Mutating a minibinder against a fungal GrpB family protein

A protein surface that mixes charged and nonpolar groups poses a chemical problem: a binder must cover the greasy patches while compensating any polar group it takes out of water. The site on this target, a GrpB family protein from saccharomyceta, was such a surface, with acidic residues, arginines and aliphatic side chains spread over strands, helices and loops. All structures and outcomes described here were computed, and none was measured.

The target sequence was: MRILIEPHKREWEGQFAKVRGELQQILKGVPILSIEHVGSTSIPGLLAKPVLDIDIVATRDILASARAAMVSAGYTDIGERGVPDRYSFLQPGYDLEGFTGGEGEMGGMRRNTYVILEGSIALKNHRDLKRVLLQHDDLRDEYSEAKKRIAAREVQDGDEYCRGKNEVMLKILQRAGWIEAELDEVRKANE

The 85-residue starting binder was: SLRKLFPSKHASERFKYHYLKALKAHYRKRGKTSDEIRAIWKEGLKKLGEEASSLDEVKELVEKEAKELGPEFEKKVPKIFKDVQ

Structure prediction before any mutation:
């Protein structure tokens, strides 16, 4: 498979701010903790697919309300998808097969949107990867180089892709202070 | 249409996700590209929508496919249908 990646674009910060404003309106009255730009598009100097990753941080007691608000706004609740405490949503106008029509400009930039629980390993992963990649040029460059190598070639399978990325990801989490047991969970998830 | 065989669009999209994930796990080991696997997946979804008249029949067709693909795929079938009710 060929992976399409781009140099970082400042416009992604503006696109996130626009979506964040929309999400704040959708979630008004739901006491979420934060709406965070995560993943590769949130890190200047890192190659990324032009897809936003967005964490809506919630506590357990408001999780159902947050999920209901997202559904009422036209998002599709596709559940945890094997990642505990991280609930994934498809933006309006899309399903897993792609664009479904409707008000095209209302869909906005492609995005992975999550309602994610405070204190979860998934949130810790998202935050720690971003923090370390913002702080360490060497790891950021190494991650971009791994992505370039994968994007320049047809890979045979997902295992080849995951192994090529996994080594750098583990270095990043080690720099963030993850213990070996936590790193083993990441290795298992990527196998 | 496949969507109408499920109780909601949320249920049908959860099915689509886990079905694709199972197909990826199977076909990546056999050298298929992501584009090829998505084509297999889309064709599979179309066939299920044409051939099944209920969610139970969707499950039966996927179980039949799983027997043809082998035991590693068969082990994933319960996950495909966990969150579709």
């Amino acid at each position: 498979m060929r992976i399409l990646i781009e140099p970082h674009k400042r416009e992604w910060e503006g696109q996130f701010a626009k979506v964040r404003g929309e999400l704040q309106q959708i979630l008004k009255g739901v006491p979420i903790l934060s709406i965070e730009h995560v993943g590769s598009t949130s890190i200047p100097g890192l190659l990324a697919k032009p897809v936003l990753d967005i964490d809506i941080v919630a506590t357990r007691d408001i999780l159902a309300s947050a999920r209901a608000a997202m559904v009422s706004a036209g998002y599709t609740d596709i559940g945890e998808r094997g990642v505990p405490d991280r609930y994934s949503f498809l933006q309006p106008g899309y399903d897993l097969e792609g664009f479904t029509g409707g008000e095209g400009e209302m869909g906005g930039m492609r995005r992975n949107t999550y309602v994610i629980l405070e204190g979860s390993i998934a949130l810790k992963n998202h935050r720690d990867l971003k923090r370390v990649l913002l702080q360490h040029d060497d790891l950021r460059d190494e991650y971009s180089e791994a992505k370039k190598r994968i994007a320049a070639r047809e890979v045979q399978d997902g295992d080849e892709y995951c192994r090529g990325k996994n080594e750098v990801m583990l270095k990043i989490l080690q720099r963030a202070g993850w213990i070996e047991a936590e790193l083993d969970e990441v290795r298992k998830a990527n196998e | 249409s496949l969507r109408k065989l499920f109780p909601s669009k949320h249920a049908s999209e959860r099915f689509k996700y886990h079905y694709l994930k199972a197909l990826k796990a199977h076909y990546r080991k056999r050298g298929k590209t992501s584009d090829e696997i998505r084509a297999i997946w889309k064709e599979g979804l179309k066939k299920l929508g044409e051939e099944a008249s209920s969610l139970d029949e969707v499950k039966e067709l996927v179980e039949k496919e799983a027997k043809e693909l082998g035991p590693e795929f068969e082990k994933k079938v319960p996950k495909i249908f966990k969150d579709v009710q």

Every mutation was made in the binder, and each mutant was compared with the parent sequence, meaning the best design up to that point.

The first mutant, p.Lys16Leu, came out far behind in the prediction. Lys16, in the binder's first helix, had formed a salt bridge with Glu97 in a target loop. With leucine there, no reliable binding pose emerged, probably because a hydrocarbon side chain offered the carboxylate nothing in place of the lost charge.

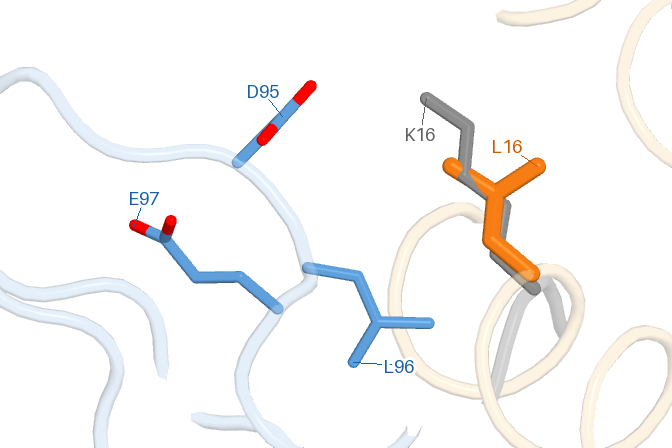
The p.Lys16Leu site near target Asp95, Leu96 and Glu97, with the old side chain gray, the new one orange and target residues blue. Each close-up shows one of several predicted models, with close polar atoms joined by dashes; the text goes by what most predictions agree on, which may be fewer bonds.

At the next position, p.Tyr17Trp was predicted to be beneficial. Tyrosine had lain against target Arg81, and tryptophan kept that contact while also reaching target Leu96. The larger ring presumably bridged the two loop residues better, although binder His18 eased away from Arg81 and binder Arg28 from target Gly158. This mutant became the parent sequence.

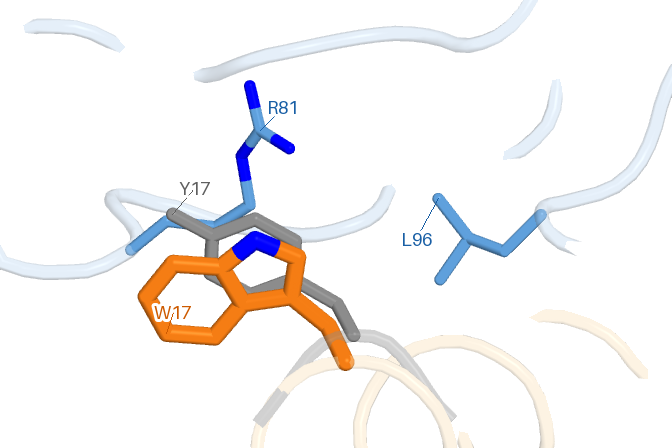
The p.Tyr17Trp mutation beside target Arg81 and Leu96.

With p.His10Tyr/p.Arg14Lys, also in the first helix, predicted affinity fell sharply. His10 had rested on target Val71, Thr76 and Asp77 and hydrogen-bonded to the backbone of Asp77. Arg14 had bonded to the same backbone, paired with the Asp77 carboxylate and leaned on target Ile78, despite the nearby positive charge of target Arg67. Tyrosine merely packed against Asp77 and Ile78, and lysine found no lasting partner. Losing the polar grip on this strand probably outweighed a new hydrogen bond from binder Lys9 to Thr76, but neither mutation could be blamed individually.

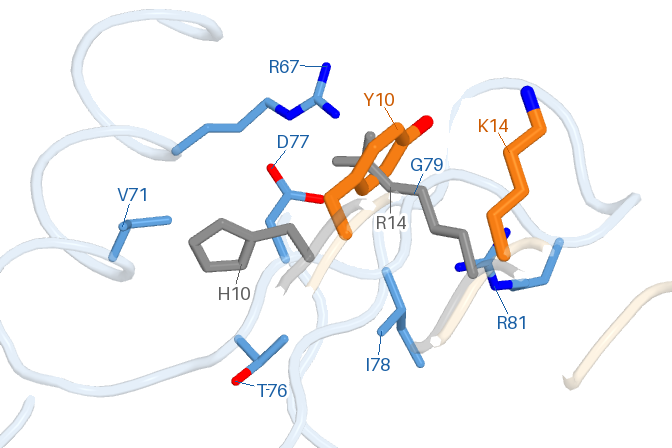
The p.His10Tyr/p.Arg14Lys pair with target Arg67, Val71, Thr76, Asp77, Ile78 and Arg81.

In the second helix, p.Trp41Phe was computed to be strongly unfavorable. Tryptophan had covered target Leu96 and Glu97, whereas phenylalanine reached only Leu96, and binder Lys9 also left target Thr76. The smaller ring was apparently too short to span the loop.

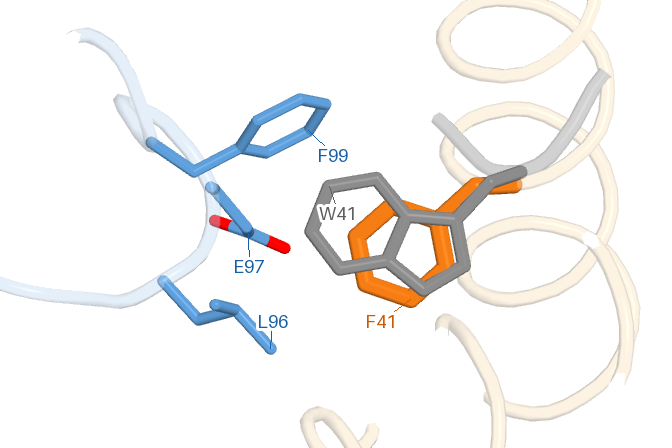
The p.Trp41Phe mutation near target Leu96, Glu97 and Phe99.

The mutant p.Lys16Arg came out behind in the prediction. In this parent sequence, Lys16 paired with both target Asp95 and Glu97, but arginine retained only Glu97. Binder Glu13 gained packing on target Leu96, while binder Trp41 lost it and binder Leu45 left Glu97. Positive charge alone seemed insufficient, perhaps because lysine's compact tip fitted between the carboxylates better than a broad guanidinium group.

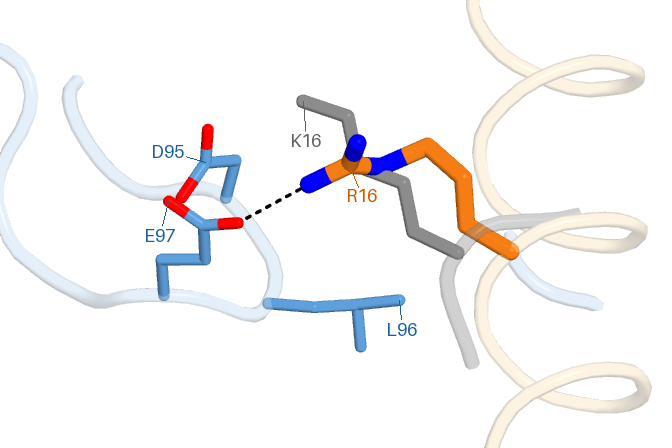
The p.Lys16Arg mutation facing target Asp95, Leu96 and Glu97.

The combination p.Lys9Phe/p.Trp17Leu was predicted to be highly deleterious. In the first helix, Lys9 had lain along target Thr76, and Trp17 against target Arg81 and Leu96. The mutant could not be placed on the target with confidence. Removing the large ring was a plausible cause, given the earlier result at position 17, but the phenylalanine may have contributed.

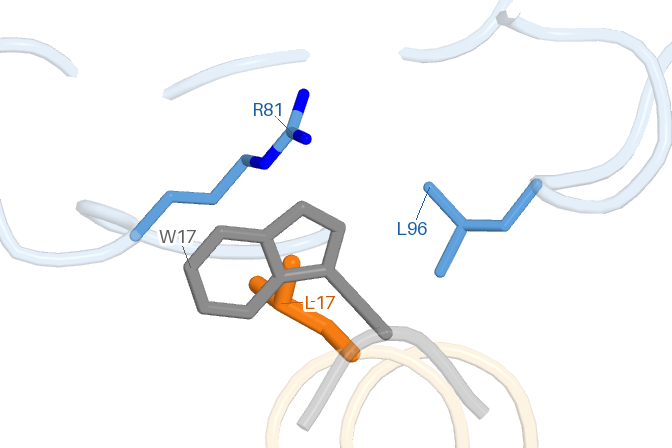
The p.Trp17Leu mutation beside target Arg81 and Leu96.

Predicted affinity rose with p.Ser12Leu/p.Lys21Met. Both positions lay in the first helix, where Ser12 had no persistent target contact and Lys21 only grazed target Glu191. Neither new side chain engaged the target steadily, although binder Ser34 gained a hydrogen bond to target Asp159. The contacts did little to explain the gain; better support for the helix was one possibility, since leucine favors helices more than serine does. Both mutations were carried into the new parent sequence.

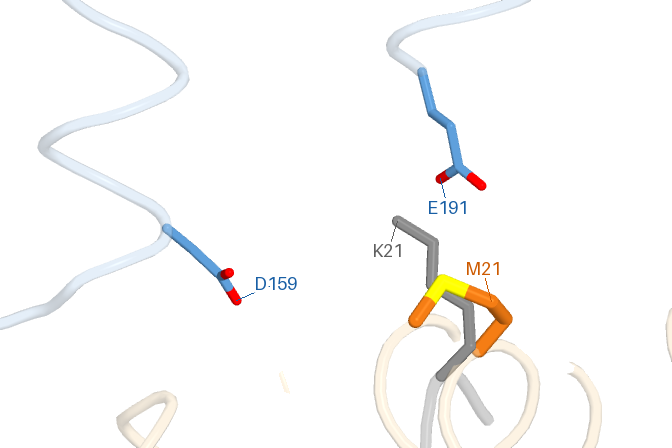
The p.Lys21Met mutation with target Asp159 and Glu191.

The mutant p.Lys9Leu/p.Glu13Leu finished far behind in the prediction. Lys9 had touched target Thr76. Glu13, a helical turn away, had fitted against target Thr76, Ile78 and Asp95 and hydrogen-bonded to the backbone of target Leu96. No dependable pose remained. Leucine removed the likely repulsion from Asp95, but its side chain could not hydrogen-bond, which may have mattered more. The share due to position 9 was unresolved.

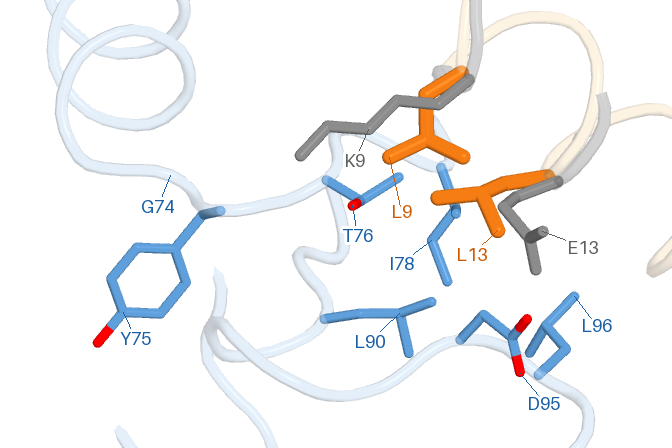
The p.Lys9Leu/p.Glu13Leu mutant overlaid on the parent pose, near target Thr76, Ile78, Leu90, Asp95 and Leu96.

The prediction for p.Lys24Gln/p.Leu45Ile was unfavorable. In the first helix, glutamine gave up the salt bridge from Lys24 to target Asp159. In the second, isoleucine pressed on target Glu97, which Leu45 had only brushed. Binder Arg28 gained contact with target Gly158, and binder Ser34 lost its bond to Asp159. The cost could have come from the lost charge or from putting a beta-branched residue in a helix.

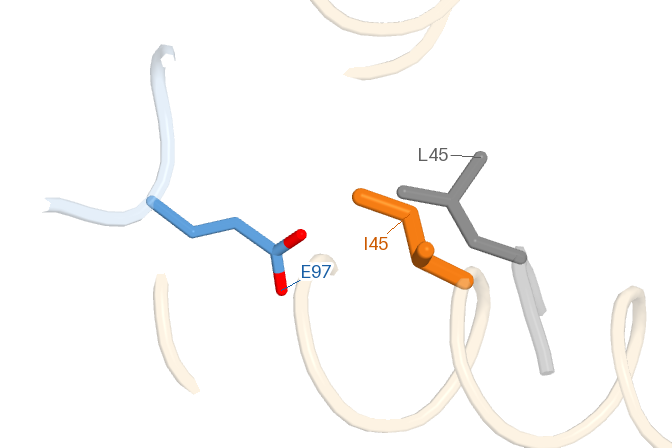
The p.Leu45Ile mutation next to target Glu97.

On its own, p.Glu13Phe caused a steep fall in predicted affinity. The glutamate's fit against target Thr76, Ile78 and Asp95 gave way to a complex with no trustworthy pose. A bulky ring, unable to hydrogen-bond to the target Leu96 backbone, probably suited neither the space nor its polarity.

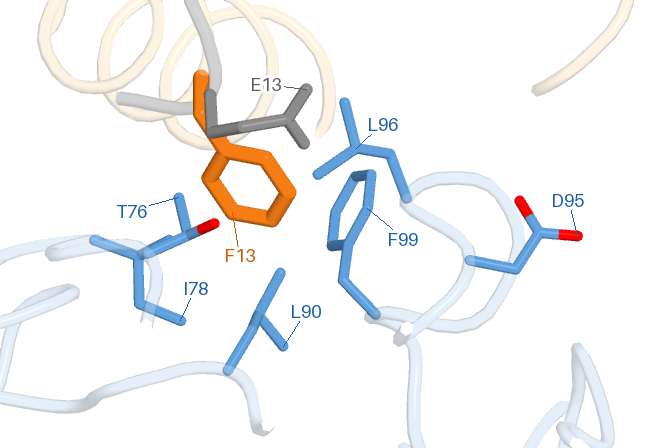
The p.Glu13Phe mutation among target Thr76, Ile78, Leu90, Asp95, Leu96 and Phe99.

The mutation p.Lys24Arg was predicted to be neutral, and the parent sequence was kept. Arginine made no steady target contact, and the salt bridges to target Asp159 from both position 24 and binder Arg28 disappeared. These pairings therefore seemed to contribute little, making the lost bridge a doubtful explanation for the earlier glutamine mutant.

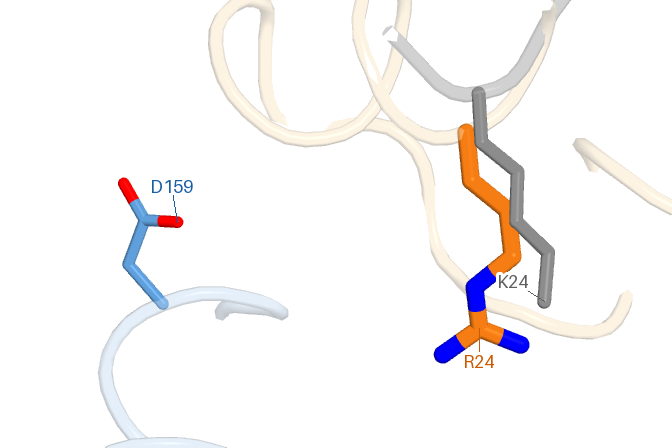
The p.Lys24Arg mutation near target Asp159.

Next, p.Glu13Asp/p.Asp35Glu was computed to be very unfavorable. Aspartate at position 13 only skimmed target Thr76 and Leu96, without the backbone hydrogen bond, and glutamate at position 35, in the second helix, lost the contact Asp35 had made with target Met1. The binder shifted: its Trp17 gained target Ile78 and Leu90, but its Lys9 left Thr76 and its Lys16 left target Asp95 and Glu97. Aspartate may have been too short to hold the helix in place, though it was not tested alone.

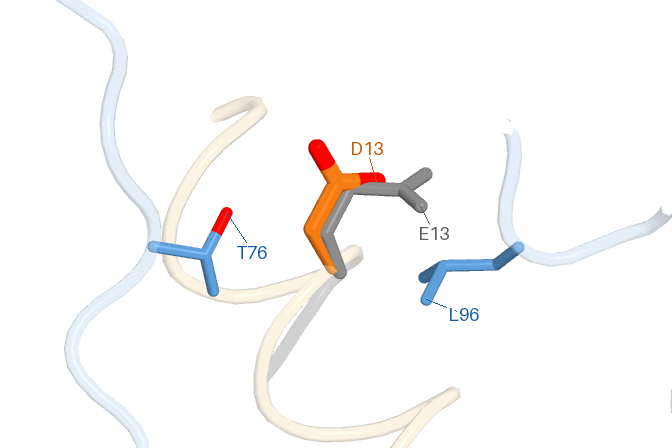
The p.Glu13Asp mutation near target Thr76 and Leu96, with the parent binder overlaid on the mutant pose.

The mutant p.Glu13Gly/p.Thr33Asn came out behind in the prediction. Glycine made only glancing contact with target Ile78 and Leu96, and the backbone hydrogen bond was gone. In the loop between the binder's first two helices, asparagine traded a faint contact with target Asp157 for one with target Gln156. The setback was milder than for the other mutants at position 13, hinting that a gap was tolerated better than an ill-fitting side chain, although the accompanying mutations clouded the comparison.

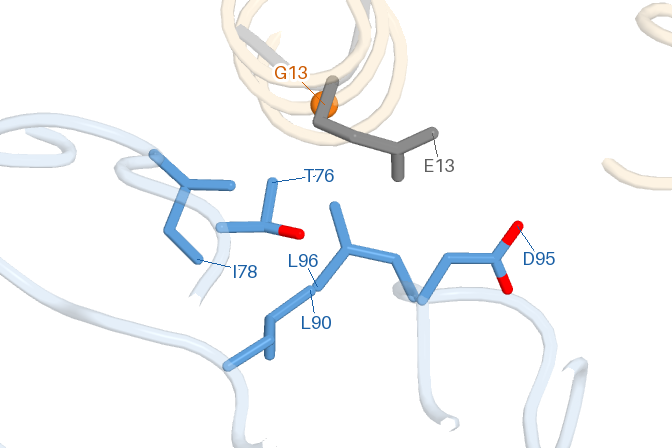
The p.Glu13Gly mutation among target Thr76, Ile78, Leu90, Asp95 and Leu96.

For p.His18Tyr/p.Trp41Val, the predicted loss of affinity was large. Tyrosine in the first helix only brushed target Arg81, as histidine had, along with target Gly82. Valine lost the tryptophan's hold on target Leu96 and Glu97. Binder Arg38 also lost its hydrogen bond to the Leu96 backbone, binder Lys42 left Glu97, and binder Ser34 left target Asp159. Together with the phenylalanine result, this suggested that Trp41 anchored the second helix, though the tyrosine could not be cleared.

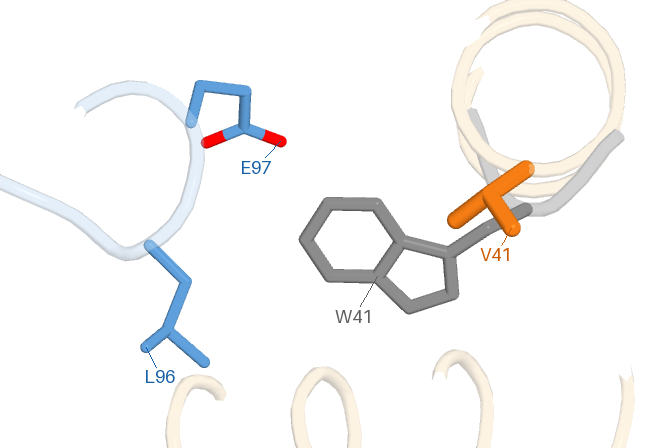
The p.Trp41Val mutation facing target Leu96 and Glu97.

The mutation p.Asp35Gly left predicted affinity essentially unchanged and was not retained. Glycine gave up the contact with target Met1, and binder Ser34 no longer bonded to target Asp159. Both interactions appeared dispensable, which pointed to position 13 as the likelier problem in the p.Glu13Asp/p.Asp35Glu mutant.

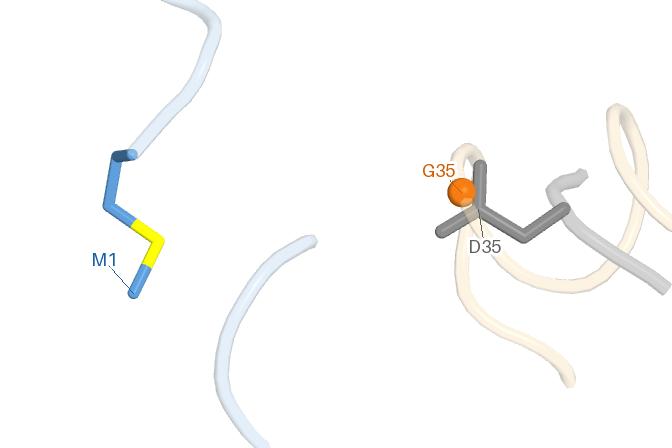
The p.Asp35Gly mutation beside target Met1.

The mutant p.Arg28Ser came out about level with the parent sequence in the prediction and was set aside. Arg28, in the first helix, had packed against and paired with target Asp159. Serine did neither, and the bond from binder Ser34 was lost again. Water may have satisfied this aspartate nearly as well as the binder did.

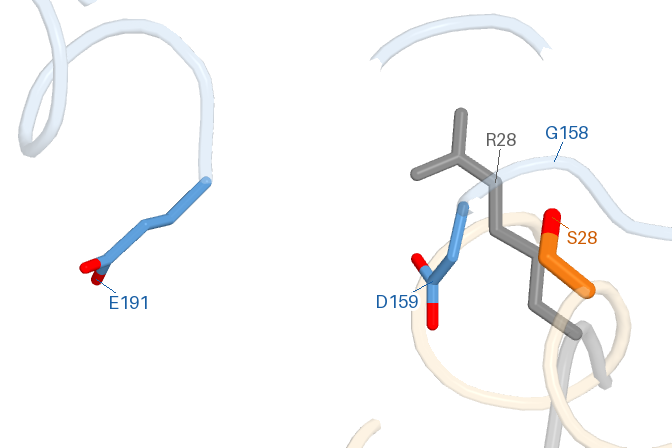
The p.Arg28Ser mutation with target Gly158, Asp159 and Glu191.

The mutation p.Lys16Glu was predicted to be severely deleterious. It put a carboxylate where lysine had paired with target Asp95 and Glu97, and no convincing pose was found. Repulsion was a likely contributor, although the leucine mutant suggested that losing the positive charge was damaging enough.

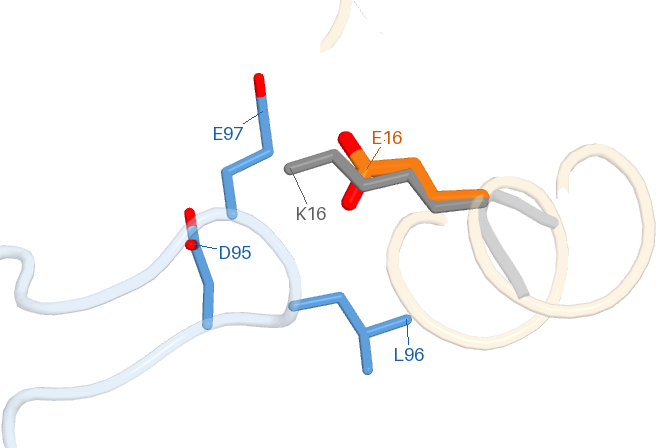
The p.Lys16Glu mutant overlaid on the parent pose, near target Asp95, Leu96 and Glu97.

The best design overall was p.Ser12Leu/p.Tyr17Trp/p.Lys21Met relative to the starting binder. It came out far ahead of that binder in the prediction, with a confidently modelled interface.

Its sequence was: SLRKLFPSKHALERFKWHYLMALKAHYRKRGKTSDEIRAIWKEGLKKLGEEASSLDEVKELVEKEAKELGPEFEKKVPKIFKDVQ

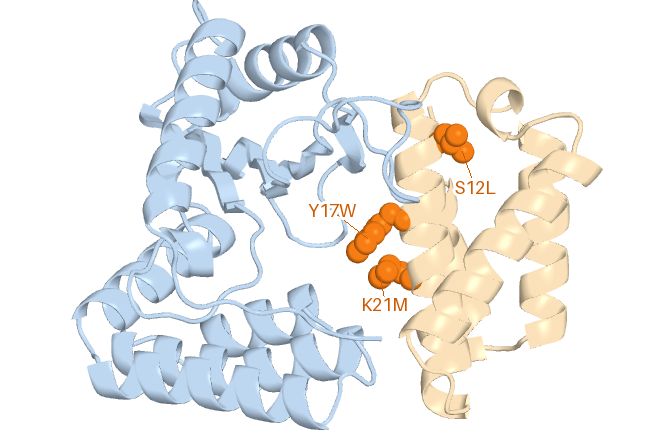
The final complex, with the target pale blue, the binder pale orange and the side chains that differ from the start shown as orange spheres.

Taken together, the predictions favored a binder that gripped the target's strand from Thr76 to Ile78 and its loop from Asp95 to Glu97. On the binder, they favored lysine at position 16 to meet the loop's acids, glutamate at 13 for its reach and its hydrogen bond to the Leu96 backbone, and tryptophans at 17 and 41 to cover target Arg81, Leu96 and Glu97. His10 and Arg14, tested only together, were best kept as hydrogen-bonding partners for target Asp77. Leu12 and Met21 helped as a pair without steady target contact, while interactions with target Asp159 and Met1 counted for little. The changes to avoid were smaller side chains at 17 or 41, a neutral, acidic or bulkier residue at 16, and a shorter or nonpolar one at 13.